Side-chain replacements in a nanobody modelled against Veillonella precorrin-2 dehydrogenase

The surface of Veillonella precorrin-2 dehydrogenase covered by the nanobody was largely helical, with adjoining loops and strands, and mixed small and aliphatic side chains with charged ones. All structures were generated by computer, and the effects on binding were predicted from them rather than measured.

Target sequence: MITMALRLAGKRCVVIGGGPVAARRIALFLAEQAKITVVSPRVTPEIEALANSGQIIWHPQPYSETVDLEADFVLLATSDSQLNEQVAQRARSFGALVNRADNRDDCDFTFPASVDIGDLQFAIFTGRVSPRLSRLMKQDLLKRYKPVADILPAFKKLRREVRQLLPTPAERETFWQTYLGEEQLAMIIDGKWKRVEEILNNAISSIRIKP

Starting nanobody sequence: DVQLVESGGGLVQAGGSLRVSCAASGRTFSIALMGWFRQAPGKEREFVAAIIWRAGTTYYADSVKGRFTISRDSAKNTVYLQMNSLKPEDTAVYYCAALLGDYDYDDSGRRPLQYWGQGTQVTVSS

Computed backbone of the complex, before any changes:
């Protein structure tokens, strides 16, 4: 399995089933602005509210072979494993990536535990050992790395300056190894970005004046 | 678990403005979107506005489009509803809601997907 970051805005997702499992997966795709259609005779109050507010489309009908599965993603969340397997095969014939709620071994993609801190993201594969441990790890990552997330815009500017001044990858690699090591990361985590930024700015200034 | 606390409600005259806010705490890293619902006396709770947390995309009920603005402060985990050109029919208890987008493969729906605040009263006098 490979870890990837996907842009889902404008991507079409068809969800078969309307229970609590479907609702949770809809929320994940909706957060990334996927275009979601749900096919189920009944849905949870959360899914119904999303449809009524225009955030998703709900077709209040059971699955049938006339359902359009031409989509980027198909989420199968019915209680009928035999149906889920049949729909998975049909969805794949249209080129969709399939996730089955009932069979993790028959999924083209999965949903790892994740935490988003601004533009910083972590994906965590824990083997599903402990929901409590997973929650604690997410909270720890958020607390520990929020200072890093907060300085990413300033770091992006510095990285662009270094790229302009040091044209080769080898020169840039040496620069970052010299001025951004484990000590500097620890300082950033500890809220001492201003000191790290000063060191980096001084190093950049030295490059500009070097004959 | 996520806790939602609304504030900023009150009494205002028709044509006036009011801003309500909702601060989220707890498992806030899981929030997919936040929004506002309202319930007037003797009526069912109705959708007002929502914002997709990461993207900032907004949705509004037709009855409030052009008058209400939803916004967020991601650093404070807070959502705002700026209500302008208020009418007596806007009188209601305004509830903050958060929809979580966190996936936990072992979480078979034991925790709620959606969380609600206690509500804040908005009264628009004629």
């Amino acid at each position: 399995m490979i870890t990837m970051a996907l842009r889902l805005a404008g991507k079409r997702c068809v969800v078969i089933g309307g229970g609590p499992v479907a609702a949770r997966r809809i929320a994940l795709f909706l957060a990334e602005q996927a275009k979601i259609t749900v096919v189920s005779p009944r849905v949870t109050p959360e899914i119904e509210a999303l449809a009524n507010s225009g955030q998703i489309i709900w077709h209040p009908q059971p699955y049938s072979e006339t359902v359009d599965l031409e989509a980027d993603f198909v989420l199968l969340a019915t209680s009928d494993s035999q149906l889920n397997e049949q729909v998975a095969q049909r969805a794949r014939s249209f080129g969709a990536l399939v996730n089955r709620a009932d069979n993790r071994d028959d999924c083209d993609f999965t949903f790892p535990a994740s935490v988003d801190i601004g533009d910083l993201q972590f994906a965590i594969f824990t083997g599903r050992v402990s929901p409590r441990l997973s929650r604690l790890m997410k909270q720890d990552l958020l607390k520990r790395y929020k200072p890093v997330a907060d300085i990413l815009p300033a770091f992006k500017k510095l990285r662009r300056e270094v790229r302009q001044l040091l044209p080769t990858p080898a020169e840039r690699e040496t620069f970052w190894q010299t001025y951004l090591g484990e000590e500097q990361l620890a300082m950033i985590i500890d809220g001492k970005w201003k000191r790290v930024e000063e060191i980096l700015n001084n190093a950049i200034s030295s490059i500009r004046i070097k004959p | 678990d996520v806790q939602l606390v609304e504030s900023g409600g009150g009494l205002v005259q028709a044509g006036g403005s009011l801003r309500v806010s909702c601060a989220a705490s707890g498992r806030t890293f899981s929030i997919a979107l936040m929004g506002w619902f309202r319930q007037a006396p003797g009526k069912e709770r109705e959708f007002v506005a929502a914002i997709i947390w990461r993207a900032g995309t907004t949705y509004y009920a037709d009855s409030v489009k052009g008058r209400f603005t939803i916004s967020r402060d991601s650093a404070k985990n807070t959502v705002y509803l700026q209500m302008n050109s208020l009418k007596p029919e806007d009188t209601a208890v305004y509830y903050c809601a958060a929809l979580l987008g966190d996936y936990d493969y072992d979480d078979s729906g034991r925790r709620p997907l959606q969380y609600w605040g206690q509500g804040t009263q908005v009264t628009v006098s004629s």

Residues were numbered sequentially along each chain, not by an antibody scheme. Every replacement was in the binder, and each mutant was built on and compared with the template, the best design up to that point.

The first replacement was p.Arg54Lys in CDR2, where the arginine formed a salt bridge with target Asp116. In this mutant, predicted binding was stronger than in the template. Lys54 paired with target Glu32 instead, so the shorter cation may have suited that carboxylate better. The mutant became the template.

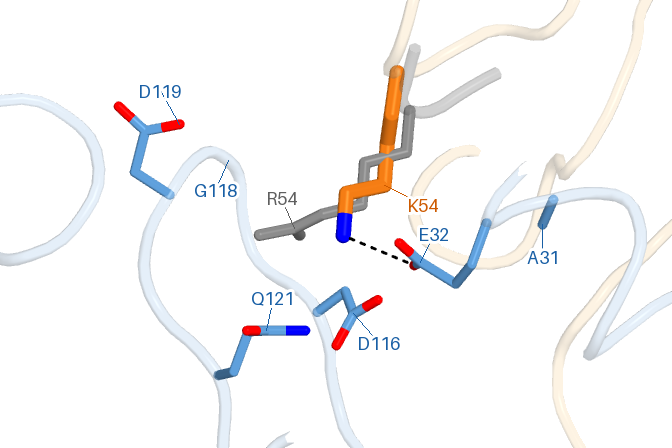
Close-up of p.Arg54Lys with target Glu32 and Asp116, showing the old side chain in gray, the new one in orange and target residues in blue. The close-ups each come from a single predicted structure, whose polar contacts are dashed; the text counts only contacts that most of the models share.

The mutant p.Lys54Tyr/p.Gly101Asp altered the lysine paired with Glu32 and a CDR3 glycine that grazed target Ala27 and Leu28. Computed against the template, the outcome was strongly negative for binding. No reliable docking emerged. Losing the salt bridge and placing a charge beside nonpolar residues were both plausible causes, but could not be separated.

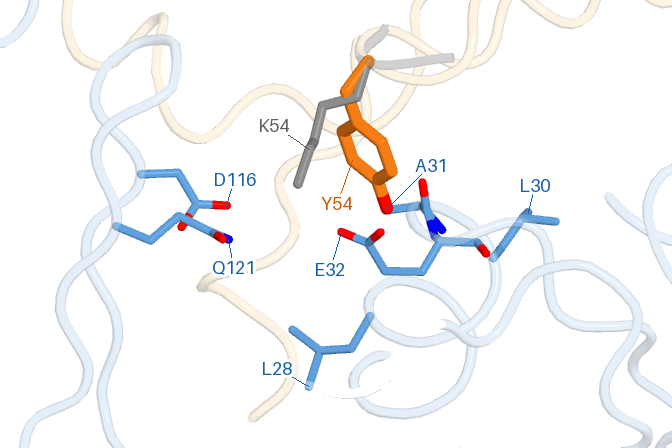
Close-up of p.Lys54Tyr, laid onto the earlier design's pose, with target Ala31, Glu32 and Asp116.

In p.Phe29Trp/p.Asp107Leu, the original CDR1 phenylalanine had rested against target Lys138 and Leu142, and the CDR3 aspartate had formed a salt bridge with target Arg25. This binder was predicted to underperform the template. Trp29 retained only Leu142, and Leu107, lacking a charge, found no lasting partner. Either loss could have been responsible.

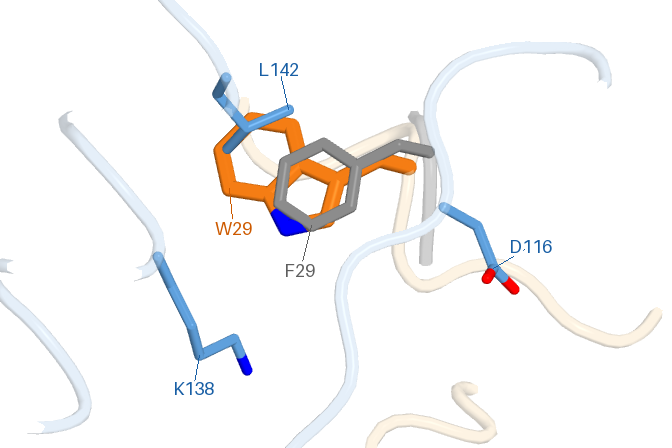
Close-up of p.Phe29Trp with target Asp116, Lys138 and Leu142.

The mutant p.Asp107Tyr/p.Gln114Lys changed the same Arg25-bound aspartate and a CDR3 glutamine that lightly touched target Glu46. Its modelled binding was much weaker than the template's. The complex could not be placed with confidence. Both mutants lacking Asp107 had lost ground, suggesting that its charge was useful, although each carried a second replacement.

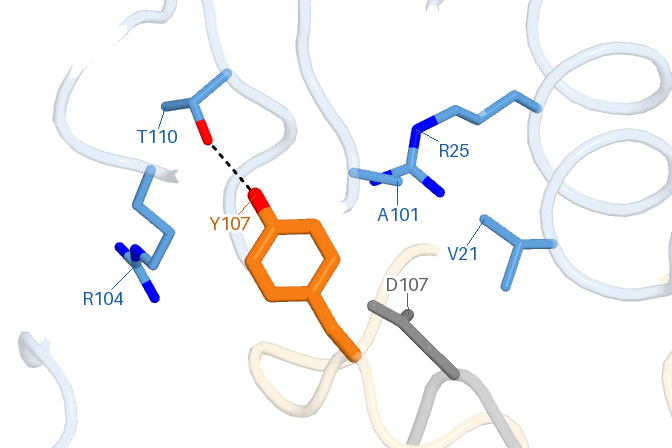
Close-up of p.Asp107Tyr with target Val21, Arg25 and Arg104.

Next came p.Tyr59Phe/p.Gly101Asp. Tyr59, in CDR2, had lain against target Gly54 and Gln55, and Gly101 had skimmed Ala27 and Leu28. The computed effect on binding was negative relative to the template. The binder shifted, bringing Phe59 onto target Ala49 and Leu50, and Asp101 onto target Arg24 and Leu28. Binder Phe37, Phe47 and Ile52 gained contacts, but Phe47 left target Ser53, and binder Ala55 and Thr57 lost target Gln33. The new packing apparently did not repay these losses, and neither replacement could be singled out.

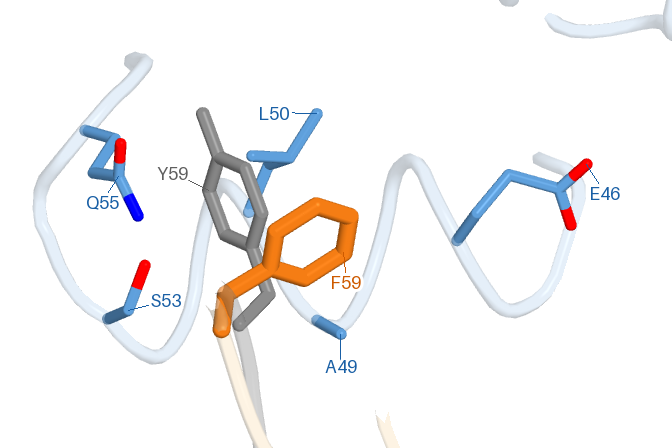
Close-up of p.Tyr59Phe, with the old binder laid onto the new pose, showing target Ala49, Leu50 and Gln55.

The mutant p.Leu33Val/p.Ser108Asp replaced a CDR1 leucine in marginal contact with target Leu30 and Gln55, and a CDR3 serine with no consistent partner. It was predicted to outperform the template. Val33 packed against Leu30, and Asp108 formed a salt bridge with Arg24. A compact branched side chain and an added charge pair could each have helped, and both were carried forward in the new template.

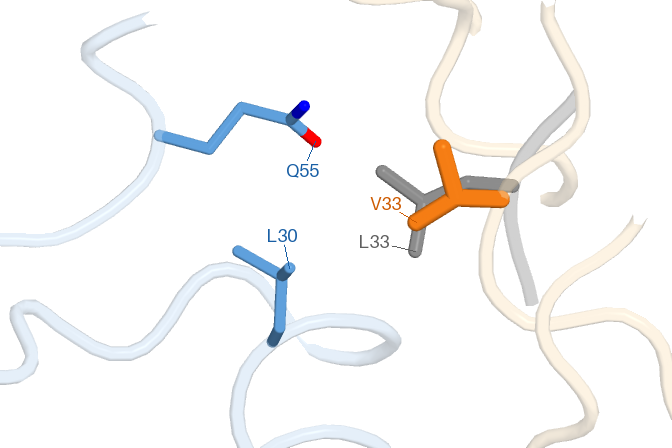
Close-up of p.Leu33Val with target Leu30 and Gln55.

The replacement p.Tyr103Val removed a CDR3 ring that lay on target Leu28 and Phe111. In this mutant, predicted binding was about as strong as in the template. Val103 kept Leu28 but not Phe111, and binder Asp106 lost its packing on target Pro131. A smaller hydrophobic group seemed sufficient, but brought no gain, and the tyrosine was retained.

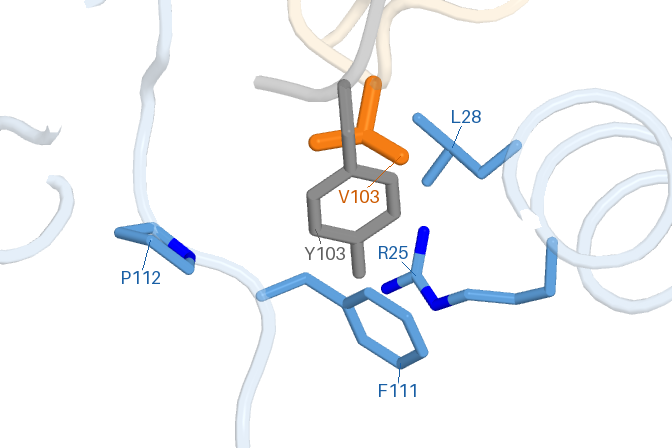
Close-up of p.Tyr103Val with target Leu28 and Phe111.

The replacement p.Gly101Ala added a methyl group where the glycine only brushed Leu28. Computed against the template, the outcome was positive for binding. Ala101 lightly touched target Ala27, Leu28 and Ala31, while binder Leu113 lost its packing on Glu46. Such faint contacts explained little. The methyl may have filled a small nonpolar space or stiffened the loop, without the charge that aspartate had brought to this position. This mutant became the template.

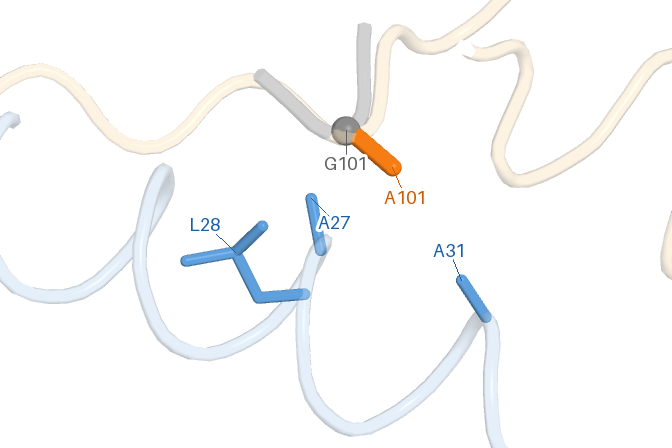
Close-up of p.Gly101Ala with target Ala27, Leu28 and Ala31.

In p.Ala50Val, the original CDR2 alanine had only just reached Gln55. This binder was expected to underperform the template in binding the target. Val50 packed on Gln55 and Leu113 gained Ala27, but binder Ser30 lost its hydrogen bond to Asp116 and framework Phe37 left Ala49. The extra bulk may have nudged the binder away from contacts elsewhere.

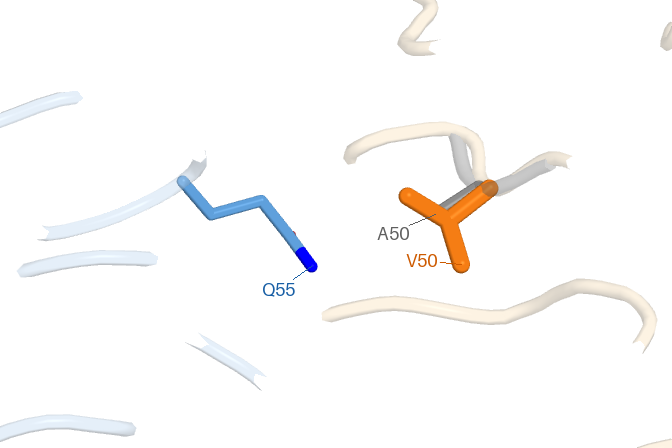
Close-up of p.Ala50Val with target Gln55.

The replacement p.Leu99His altered a CDR3 leucine seated against Ala27, Glu46 and Leu50 of the target. Predicted binding was far weaker than in the template. His99 retained only Glu46, and a new salt bridge from binder Asp102 to Lys138 did not compensate. The flat, polar imidazole was probably a poor fit for the aliphatic patch formed by Ala27 and Leu50.

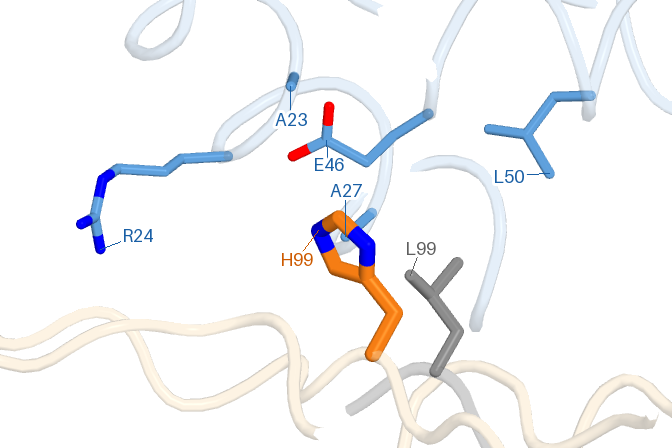
Close-up of p.Leu99His with target Ala27, Glu46 and Leu50.

The mutant p.Arg27Ser/p.Asp102Glu changed a CDR1 arginine that grazed target Gln139 and a CDR3 aspartate that grazed Arg24 and Leu28. The computed outcome was flat for binding, and the template was kept. Ser27 made no persistent contact, and Glu102 added only a slight touch on Lys138. Both positions appeared to be peripheral.

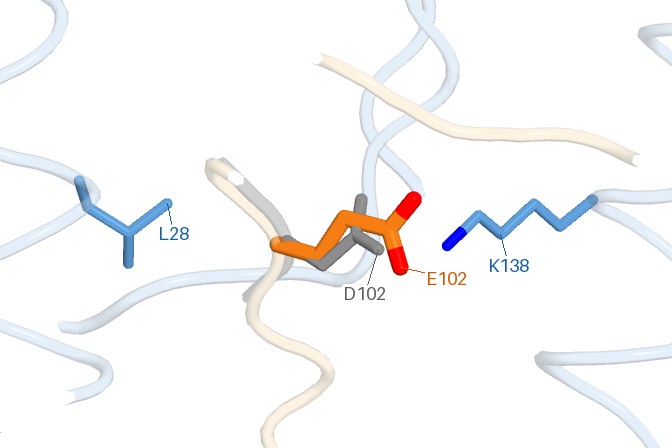
Close-up of p.Asp102Glu with target Leu28 and Lys138.

The replacement p.Tyr105Asp concerned a CDR3 tyrosine that hydrogen-bonded to Arg25 and engaged target Arg128 through packing and a backbone hydrogen bond. This binder was predicted to match the template, and was not adopted. Asp105 lost both hydrogen bonds but packed on Arg128 and formed a salt bridge with it, while Leu113 regained Glu46. The exchange seemed roughly even, perhaps because exposed ion pairs compete with water.

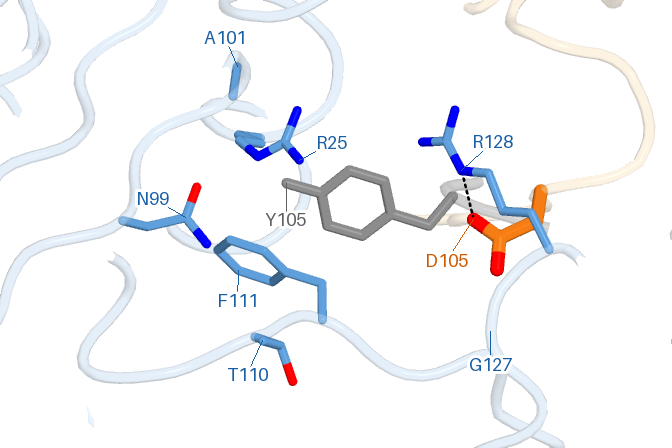
Close-up of p.Tyr105Asp with target Arg25, Phe111 and Arg128.

The mutant p.Tyr105Phe/p.Asp106Glu altered that tyrosine and its neighbor, which hydrogen-bonded to target Thr126 and the Arg128 backbone and lay against Pro131. Modelled binding was about as strong as in the template, which remained unchanged. Phe105 kept only the packing on Arg128, and Glu106 had no stable contact. The lost hydrogen bonds evidently contributed little net benefit.

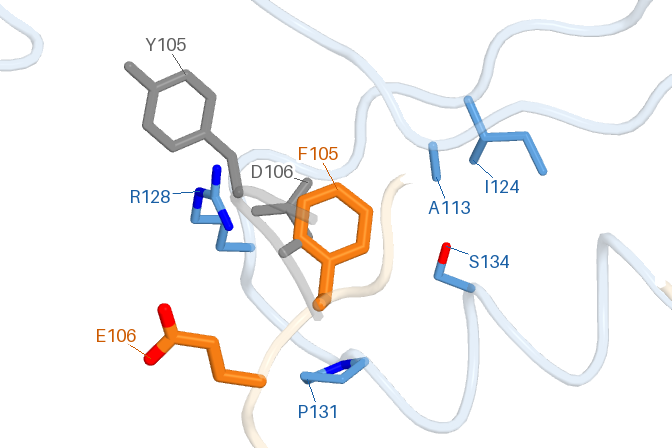
Close-up of p.Tyr105Phe/p.Asp106Glu, with the old binder laid onto the new pose, showing target Arg128, Pro131 and Ser134.

The replacement p.Asp106Met put a nonpolar chain in place of the carboxylate that engaged Thr126, Arg128 and Pro131. Computed against the template, the outcome was neutral for binding, and the aspartate stayed. Met106 did not settle on the target, and the hydrogen bond from Ser30 to Asp116 disappeared. The contacts did not explain why these losses cost so little.

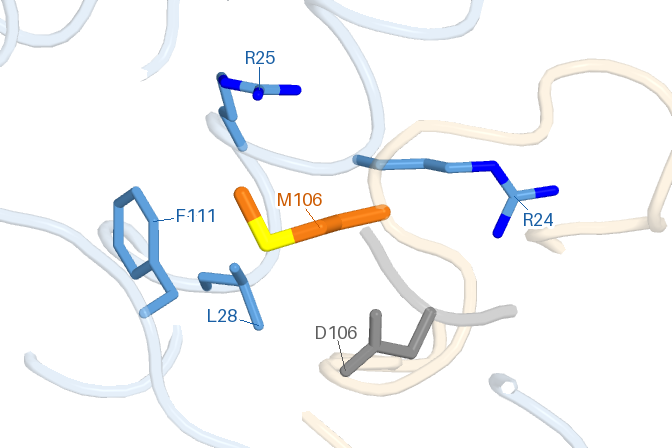
Close-up of p.Asp106Met, with the old binder laid onto the new pose, showing target Arg24, Arg25, Leu28 and Phe111.

On its own, p.Asp106Glu lengthened the same side chain by a methylene group while preserving its charge. This binder was expected to equal the template, and was set aside. Glu106 lay against Arg128 and Pro131 without the aspartate's hydrogen bonds, again suggesting that they were dispensable.

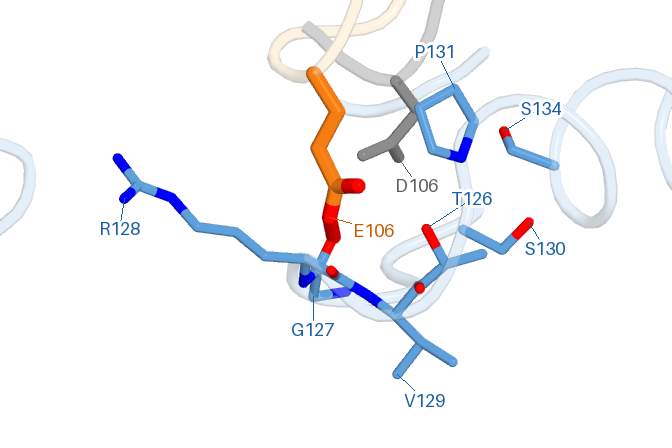
Close-up of p.Asp106Glu with target Thr126, Arg128 and Pro131.

The replacement p.Leu100Thr changed a CDR3 leucine that scarcely reached Ala27. Predicted binding was level with that of the template, which was retained. Thr100 was equally marginal, while Asp102 paired with Lys138 and Leu113 packed on Glu46 to no net advantage. This side chain probably lay outside the main interface.

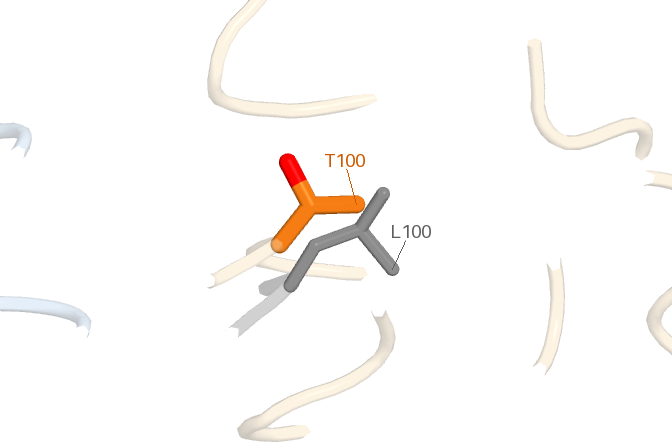
Close-up of p.Leu100Thr, with no target residue near enough to be drawn.

The mutant p.Leu100Phe/p.Tyr105Lys altered the same leucine and the tyrosine bound to Arg25 and Arg128. Computed against the template, the outcome was flat for binding, and neither replacement was kept. Phe100 still only grazed Ala27, Lys105 merely brushed target Arg104, and Leu113 regained Glu46. The tolerance of aspartate, phenylalanine and lysine at position 105 suggested that its contacts mattered little.

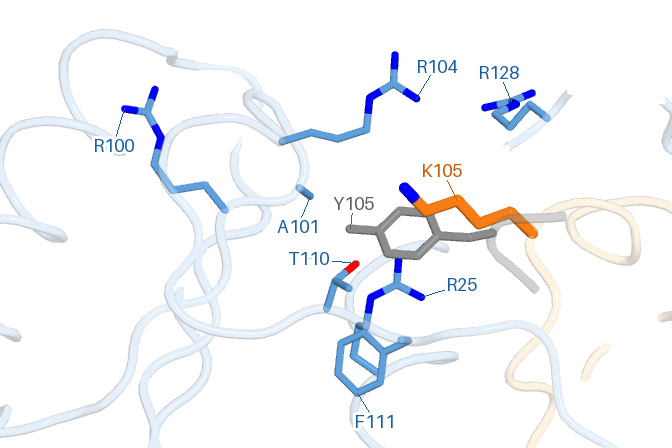
Close-up of p.Tyr105Lys with target Arg25, Arg104 and Arg128.

The best design overall was p.Leu33Val/p.Arg54Lys/p.Gly101Ala/p.Ser108Asp. It had a confidently modelled interface and was predicted to bind far better than the starting nanobody.

Final nanobody sequence: DVQLVESGGGLVQAGGSLRVSCAASGRTFSIAVMGWFRQAPGKEREFVAAIIWKAGTTYYADSVKGRFTISRDSAKNTVYLQMNSLKPEDTAVYYCAALLADYDYDDDGRRPLQYWGQGTQVTVSS

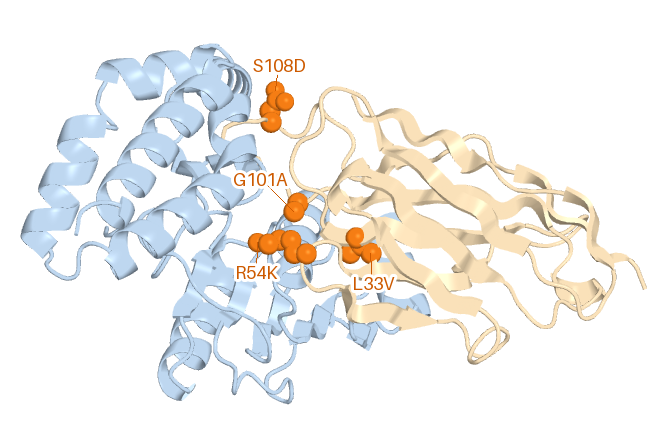
The whole final complex, with the target in pale blue, the binder in pale orange and the side chains that differ from the start as orange spheres.

The predictions favored a binder that covered the target's aliphatic helical surface closely. The clearest case was binder Leu99 on target Ala27 and Leu50. Alanine was favored at binder position 101, beside target Leu28 and Ala31, and either tyrosine or valine served at 103, against Leu28. Binder Val33 and Ile52 covered target Leu30, while Phe29, Phe37, Phe47, Thr57 and Tyr59 supplied surrounding contacts whose individual worth was not isolated.

Among charged groups, the predictions favored binder Lys54 opposite target Glu32. Aspartates at binder positions 107 and 108, near target Arg25 and Arg24, were also present in the best design, but the evidence came only from double mutants, and neither salt bridge persisted in the final model. Binder positions 27, 100, 102, 105 and 106 tolerated the replacements tried. The predictions argued against histidine at 99, added bulk at 50 and, less certainly, aspartate at 101 or loss of the acid at 107.